Target, a translation elongation factor EFTu/EF1A C-terminal domain-containing protein from Xanthomonadaceae: MNPDVAIEVRFKTPDEGGRTKSIKAQTYSCPMLIDEEGYDCRLLLKGDEILLGERYVIDVKFMNADLVLPKLFVDKAISLWEGKIIATGRILRIYS

Starting binder, a nanobody of 125 residues: QVQLVESGGGVVQPGRSLRLSCAASGSISGLIEIGWYRQAPGKQRELVASIISYSGETNYADSVKGRFTISRDNSKNTMYLQMNSLKPEDTAVYYCYAFAKLYPNDPGSIYKLYWGQGTQVTVSS

Computed backbone of the complex, before any changes:
Amino acid sequence: MNPDVAIEVRFKTPDEGGRTKSIKAQTYSCPMLIDEEGYDCRLLLKGDEILLGERYVIDVKFMNADLVLPKLFVDKAISLWEGKIIATGRILRIYS
Amino acid sequence: QVQLVESGGGVVQPGRSLRLSCAASGSISGLIEIGWYRQAPGKQRELVASIISYSGETNYADSVKGRFTISRDNSKNTMYLQMNSLKPEDTAVYYCYAFAKLYPNDPGSIYKLYWGQGTQVTVSS
Repeated sequence: MNPDVAIEVRFKTPDEGGRTKSIKAQTYSCPMLIDEEGYDCRLLLKGDEILLGERYVIDVKFMNADLVLPKLFVDKAISLWEGKIIATGRILRIYS
Repeated sequence: QVQLVESGGGVVQPGRSLRLSCAASGSISGLIEIGWYRQAPGKQRELVASIISYSGETNYADSVKGRFTISRDNSKNTMYLQMNSLKPEDTAVYYCYAFAKLYPNDPGSIYKLYWGQGTQVTVSS
């Protein structure tokens, strides 16, 4: 799977209102919030465990990349949404 | 374009109650969830309470469980936050929000996060 961007991101801890469990999976799907719009994306975790409260660089694939990429630039603030904001970060790299 | 308008904020003493309202300008097509965030000065917005539209399931921040109750009246497109046993730590601007699928009948998964303008709640003696 060819990623569209890399993000630098931190998942909130439970005390901060984030997820209650870490994530260990090949991929993790959720909307990414860019300004006030959400776009379905897939985080390519490659089976790594993502601990809450830690910072990671994660490759991301968008379902609708053509709609999203024009809105992005390096350092653009982003959030991840799973019924609430569960992570915050920035665009680190755009692979086009 | 839906607008959300909060009301019911104010200044109250600790231990008192307030009820916030959030009125939507119309039905929100594709609604997934609605709820309340709050933001104290110098802090990030934090989720206070939410309702999942499809199931009616509610969620609360640990700091407000047992004191705050979220509810809605679909016939009035209005959501409420009953805030009991208020503490100084509850002082914040309270924002209602709605999260919806932007084009529920079209392909693609594009979402809109609607915010109200906020209502101030101040808890002090």

Residues are numbered sequentially along each chain, not by an antibody scheme. The site spans the target's strand residues P31, L33, E37 to D40 and W81, loop residues including E36, M63, N64 and G83 to I85, and L67 in a helix. The binder meets it mainly through CDR3, with help from E33 in CDR1 and framework residues Y37, L47 and W115. All structures and binding changes here are computed, and none is confirmed by measurement.

Each design is made from, and compared with, the current lead, initially the starting binder. Replacements are always in the binder.

## Design 1

What would you expect if Y111S were applied to the binder?

Prediction: Expect weaker binding. In CDR3, Y111 lies against the target's P31, G38 and D40, hydrogen-bonds to D40 and pairs backbones with G38. With serine, no reliable binding pose emerges. Serine keeps a hydroxyl, but probably lacks the reach and surface to stand in for tyrosine.

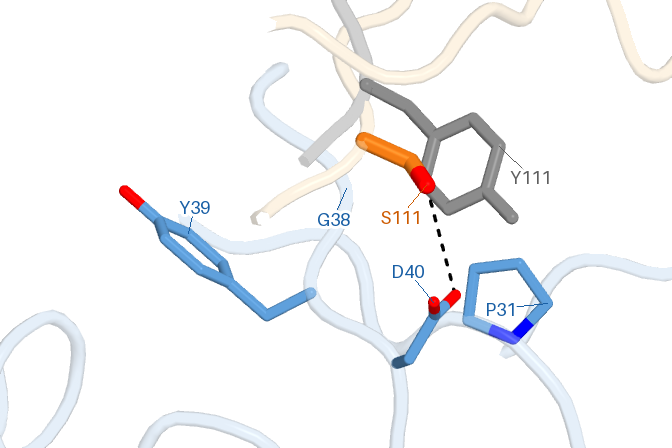
Y111S near the target's P31, G38, Y39 and D40, with the old side chain gray, the new one orange and target residues blue. These views use one predicted model apiece and draw its polar contacts as dashes; the discussion ignores those that don't recur across predictions.

## Design 2

How does binding shift, if at all, with I110D?

Prediction: It shifts downward. I110, also in CDR3, rests against the target's Y39 and L67, and the aspartate design has no dependable placement. A charged group is plausibly a poor partner for an aromatic ring and a leucine.

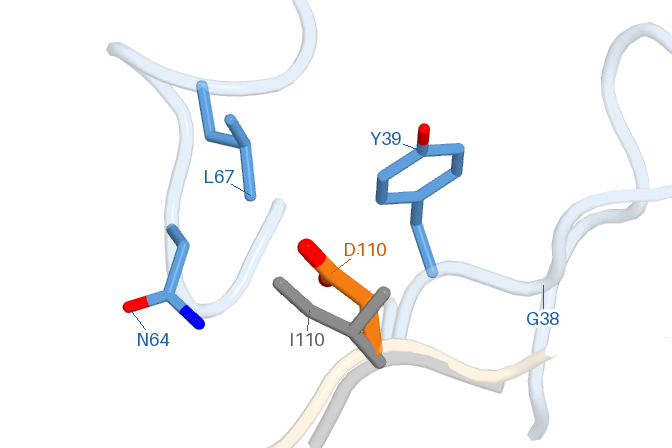
I110D with the target's G38, Y39, N64 and L67.

## Design 3

If Y111V were made, would you call the result a stronger or weaker binder?

Prediction: Weaker. The model cannot place this design with confidence. Valine is hydrophobic, but too short to cover the target's P31, G38 and D40 as tyrosine does, and its side chain cannot hydrogen-bond. Greasiness alone seems insufficient.

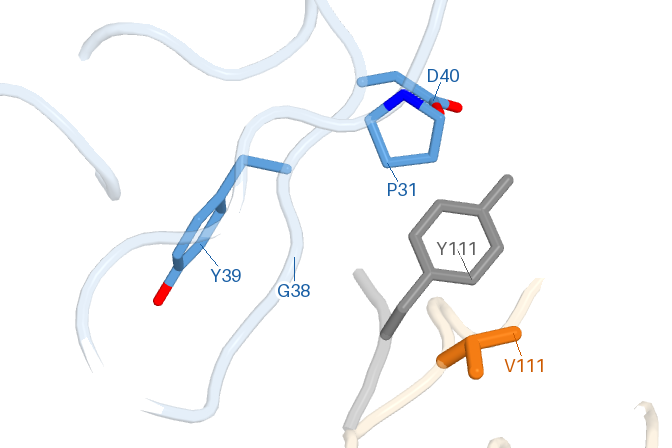
Y111V laid onto the earlier pose, with the target's P31, G38, Y39 and D40.

## Design 4

Would the binder bind better or worse after G108F and I110L?

Prediction: Worse. G108 in CDR3 only grazes the target's N64, while I110 contacts Y39 and L67. The new pose is uncertain. Replacing glycine may restrict the loop, and leucine branches differently from isoleucine, but the two effects cannot be separated.

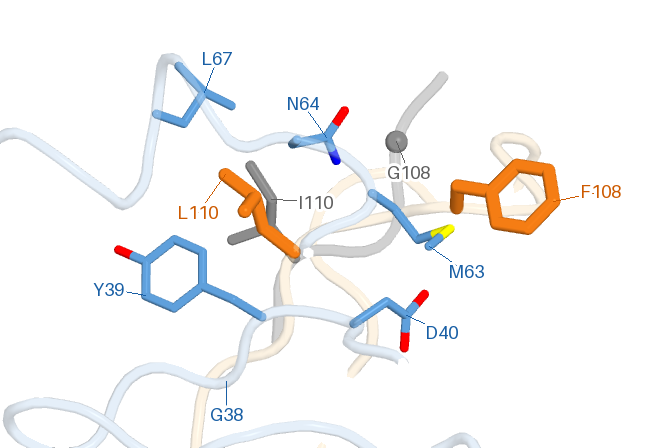
G108F and I110L near the target's Y39, D40, M63, N64 and L67.

## Design 5

What would you expect from F99D, S109Q and I110L together?

Prediction: Expect weaker binding. In CDR3, F99 sits against the target's P31 and W81, S109 hydrogen-bonds to D40, and I110 meets Y39 and L67. No convincing complex forms in the model. Putting a charge against proline and tryptophan looks costly, though any of the replacements could contribute.

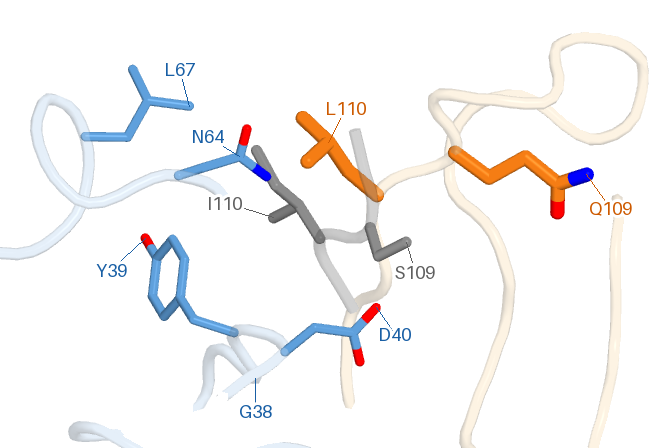
S109Q and I110L laid onto the earlier pose, near the target's Y39, D40, N64 and L67.

## Design 6

Which way, if any, does binding move with F99L and L113I?

Prediction: Downward. F99 and L113, both in CDR3, share the target's W81, and L113 also pairs backbones with E36. The design finds no settled pose although both positions stay hydrophobic. Shape may therefore matter, whether the flat ring at 99 or the branching at 113.

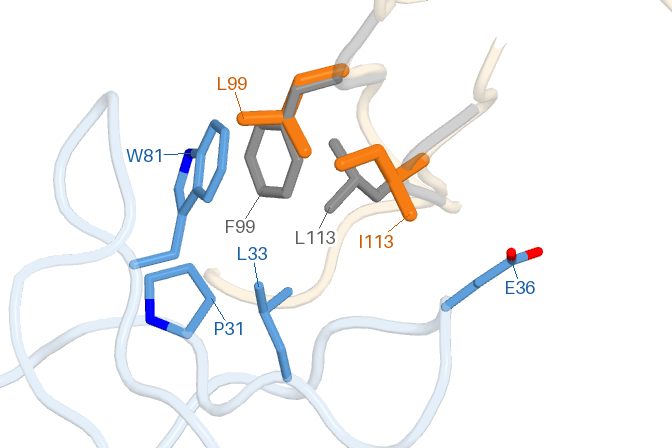
F99L and L113I laid onto the earlier pose, with the target's P31, L33, E36 and W81.

## Design 7

With Y97F and F99W, is this a stronger or weaker binder?

Prediction: Much stronger. At the base of CDR3, F97 keeps tyrosine's contact with the target's W81 while shedding a hydroxyl that made no hydrogen bond to the target. W99 keeps P31 and W81 and also reaches L33. Both changes plausibly suit this nonpolar patch, and neither can take sole credit. This design becomes the current lead.

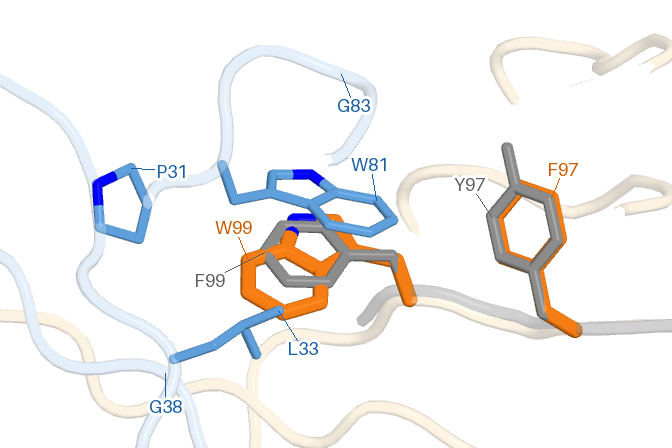
Y97F and F99W near the target's P31, L33, G38, W81 and G83.

## Design 8

Would binding be better or worse after I110T and Y111G?

Prediction: Far worse. In the current lead, I110 contacts the target's Y39, and Y111 still spans P31, G38 and D40. The new design cannot be positioned reliably. Glycine removes the tyrosine side chain altogether and threonine adds polarity beside Y39, so both are plausible causes.

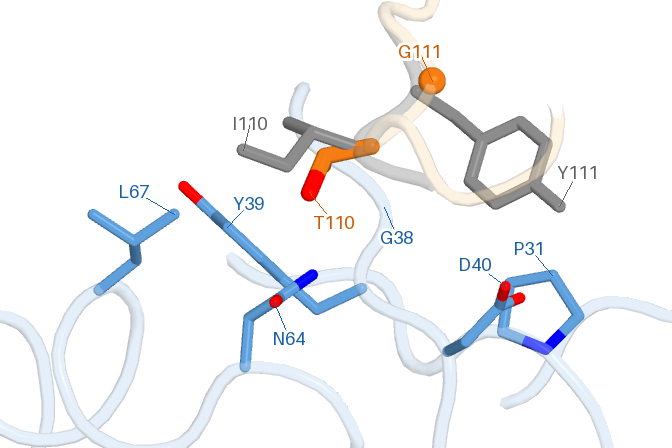
I110T and Y111G laid onto the earlier pose, near the target's P31, G38, Y39, D40 and L67.

## Design 9

What would you expect if I110V alone were applied?

Prediction: Expect much weaker binding. Valine is just one carbon smaller than the isoleucine touching the target's Y39, yet the pose becomes uncertain. Packing in this version of the loop may be delicate, but the contacts do not explain so large a drop.

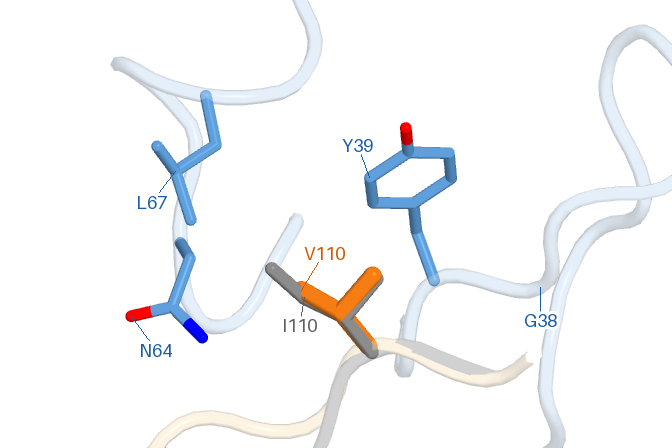
I110V with the target's G38, Y39, N64 and L67.

## Design 10

How does binding shift, if at all, with W99F, P107K and I110V?

Prediction: It shifts upward. F99 gives up the target's L33 but retains P31 and W81. In CDR3, P107 lightly brushes D40, whereas K107 brushes M63 and N64. V110 keeps the contact with Y39.

The valine that fares badly alone is tolerated in this company. Perhaps removing proline lets the loop settle differently, although the return to F99 could also matter. All three replacements pass into the new lead, alongside F97.

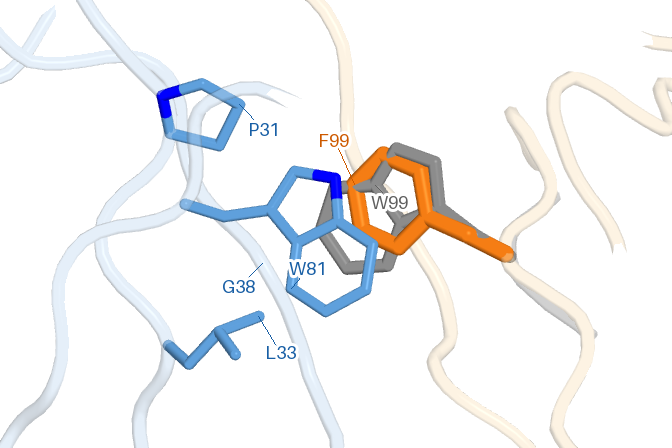
W99F with the target's P31, L33, G38 and W81.

## Design 11

If N105T were made, would you call the binder stronger or weaker?

Prediction: Stronger. N105 in CDR3 hydrogen-bonds to the target's N64. Threonine keeps a hydrogen bond and adds close packing against that residue, while the binder's K107 settles against M63. A hydroxyl paired with a methyl group appears to suit this spot. T105 joins the current lead.

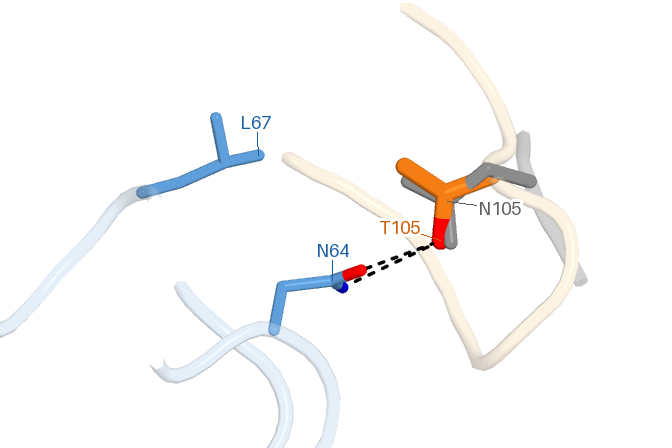
N105T with the target's N64 and L67.

## Design 12

Would the binder bind better or worse after E33D, Y111R and L113I?

Prediction: Far worse. In CDR1, D33 keeps the target's G83 and adds a hydrogen bond to W81. R111 keeps G38 and forms a salt bridge with D40, but loses P31. I113 matches leucine's contacts with L33, W81 and E36.

Elsewhere, the binder's S50 and N59 gain contacts with the target's G83 and K84. However, the binder's S109 loses a backbone hydrogen bond to D40, and its D62 approaches the target's like-charged D15. These costs and the missing ring may outweigh the new bonds, with no single replacement clearly to blame.

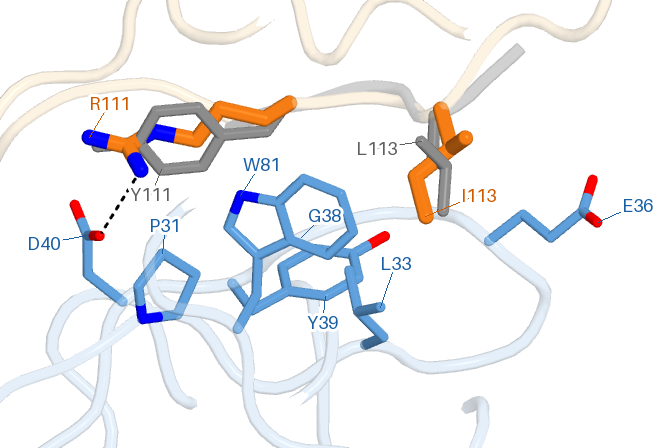
Y111R and L113I near the target's P31, L33, E36, G38, D40 and W81.

## Design 13

What would you expect from T105S and K107F?

Prediction: Expect weaker binding. S105 loses threonine's hydrogen bond and packing with the target's N64, and F107 only skims M63 and N64, where lysine lay against M63. The binder's G108 gains a backbone hydrogen bond to N64, apparently too little to offset the looser side-chain fit.

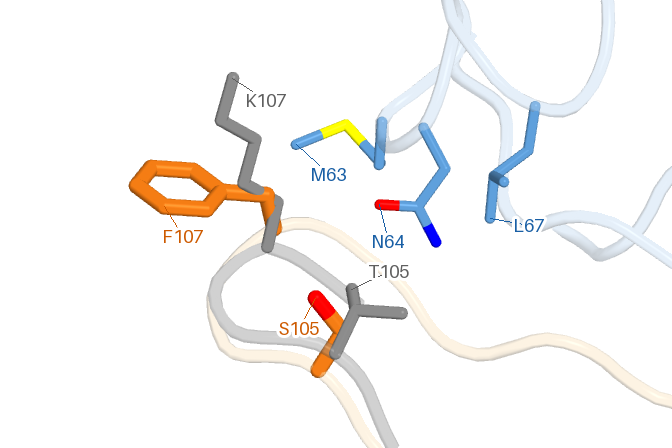
T105S and K107F with the target's M63, N64 and L67.

## Design 14

Does binding shift with L113W, and which way?

Prediction: Sharply downward. L113 fits against the target's L33 and W81 while its backbone pairs with E36. With tryptophan, the model finds no trustworthy arrangement. The large ring probably crowds this space and may disturb the backbone pairing.

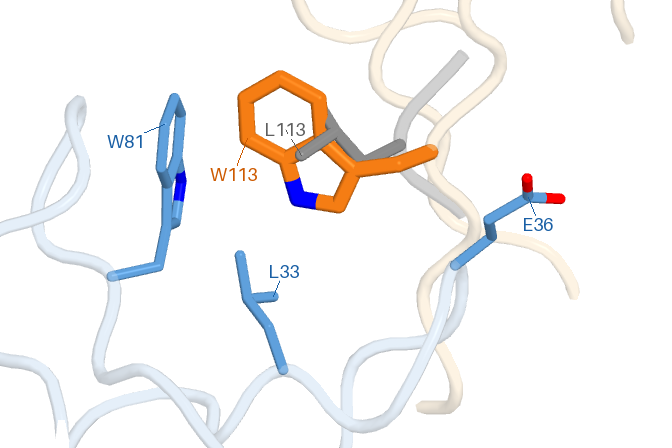
L113W with the target's L33, E36 and W81.

## Design 15

Would Y54A give a stronger or weaker binder?

Prediction: Neither; it is comparable to before. Position 54 in CDR2 has no lasting contact with the target as tyrosine or alanine, which likely explains why losing the ring matters little. The current lead keeps Y54.

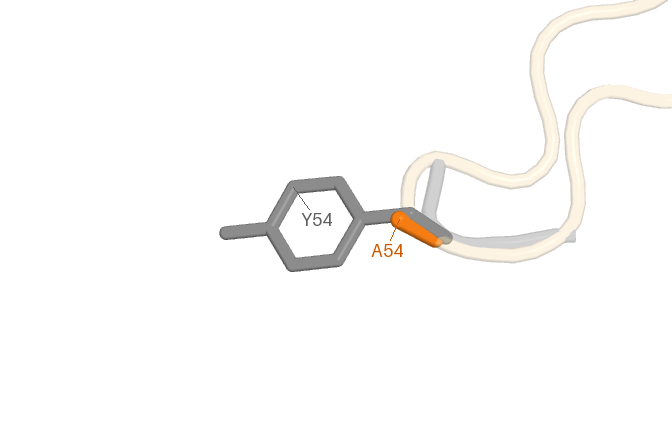
Y54A, with no target residue close enough to be drawn.

## Design 16

Would binding be better or worse after Y111F and L113F?

Prediction: Far worse. The pose is again unresolved. F111 lacks the hydroxyl for bonding to the target's D40, and F113 brings a bulkier side chain to L33 and W81. Either could be responsible, though the latter echoes the result with tryptophan.

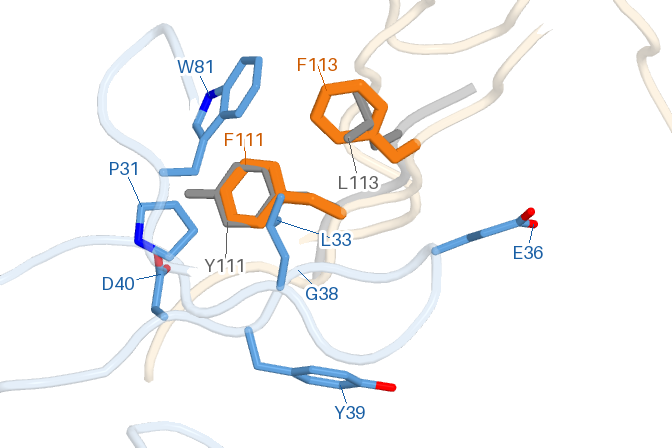
Y111F and L113F near the target's P31, L33, E36, G38, D40 and W81.

## Design 17

What would you expect if P104A were applied?

Prediction: Expect stronger binding. Neither proline nor alanine at this CDR3 position touches the target consistently. Further along the loop, however, G108 gains a backbone hydrogen bond to the target's N64, and S109 pairs backbones with D40. Removing proline's constraint may let the loop seat more closely. This design becomes the current lead.

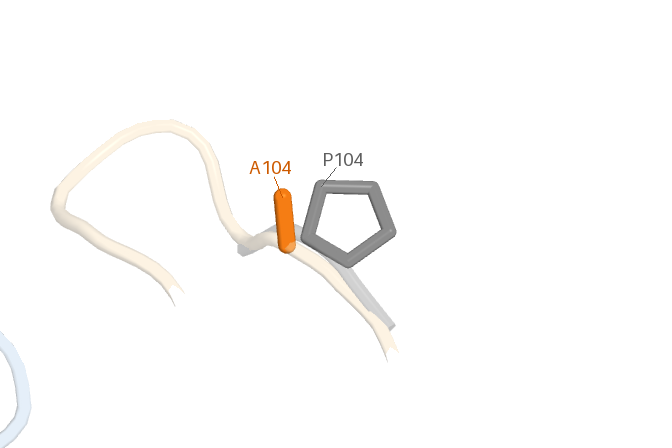
P104A, with no target residue near enough to be shown.

## What the predictions favor

Design 17 is the best overall, and is predicted to bind far better than the starting binder, with a confidently modelled interface. It carries Y97F, P104A, N105T, P107K and I110V.

Final binder: QVQLVESGGGVVQPGRSLRLSCAASGSISGLIEIGWYRQAPGKQRELVASIISYSGETNYADSVKGRFTISRDNSKNTMYLQMNSLKPEDTAVYYCFAFAKLYATDKGSVYKLYWGQGTQVTVSS

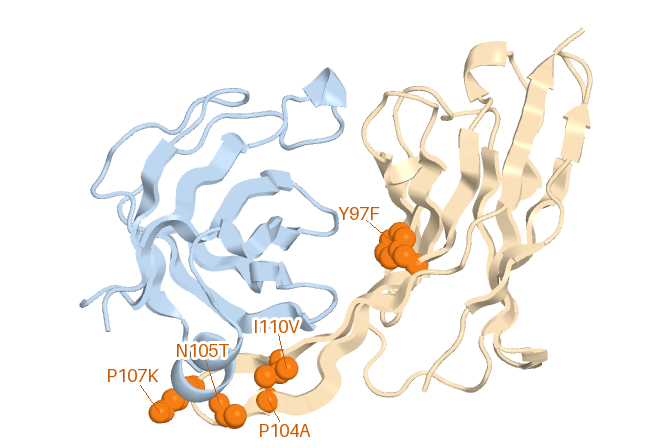
The final complex, with the target pale blue, the binder pale orange and side chains that differ from the start as orange spheres.

The predictions favor a CDR3 that pairs its backbone with the target's E36, G38 and D40 through binder positions 113, 111 and 109. Tyrosine is preferred at 111, covering the target's P31 and bonding to D40; every design replacing it is predicted to bind worse. The target's P31, L33 and W81 suit nonpolar partners: phenylalanine at binder position 97, an aromatic ring at 99 and leucine at 113.

At the target's M63 and N64, the favored binder arrangement is T105 and K107, with alanine in place of proline at 104 and glycine retained at 108. Against the target's Y39, binder position 110 takes isoleucine or valine, with valine favored only alongside other changes. The contacts of the binder's E33, Y37 and L47 with the target's G83 to I85 persist, though none is tested alone.

The predictions argue against small side chains at 111, bulky rings at 113 and negative charge at 110. They also caution against assuming that an added salt bridge will help, or that a conservative replacement will behave alike in every version of the loop.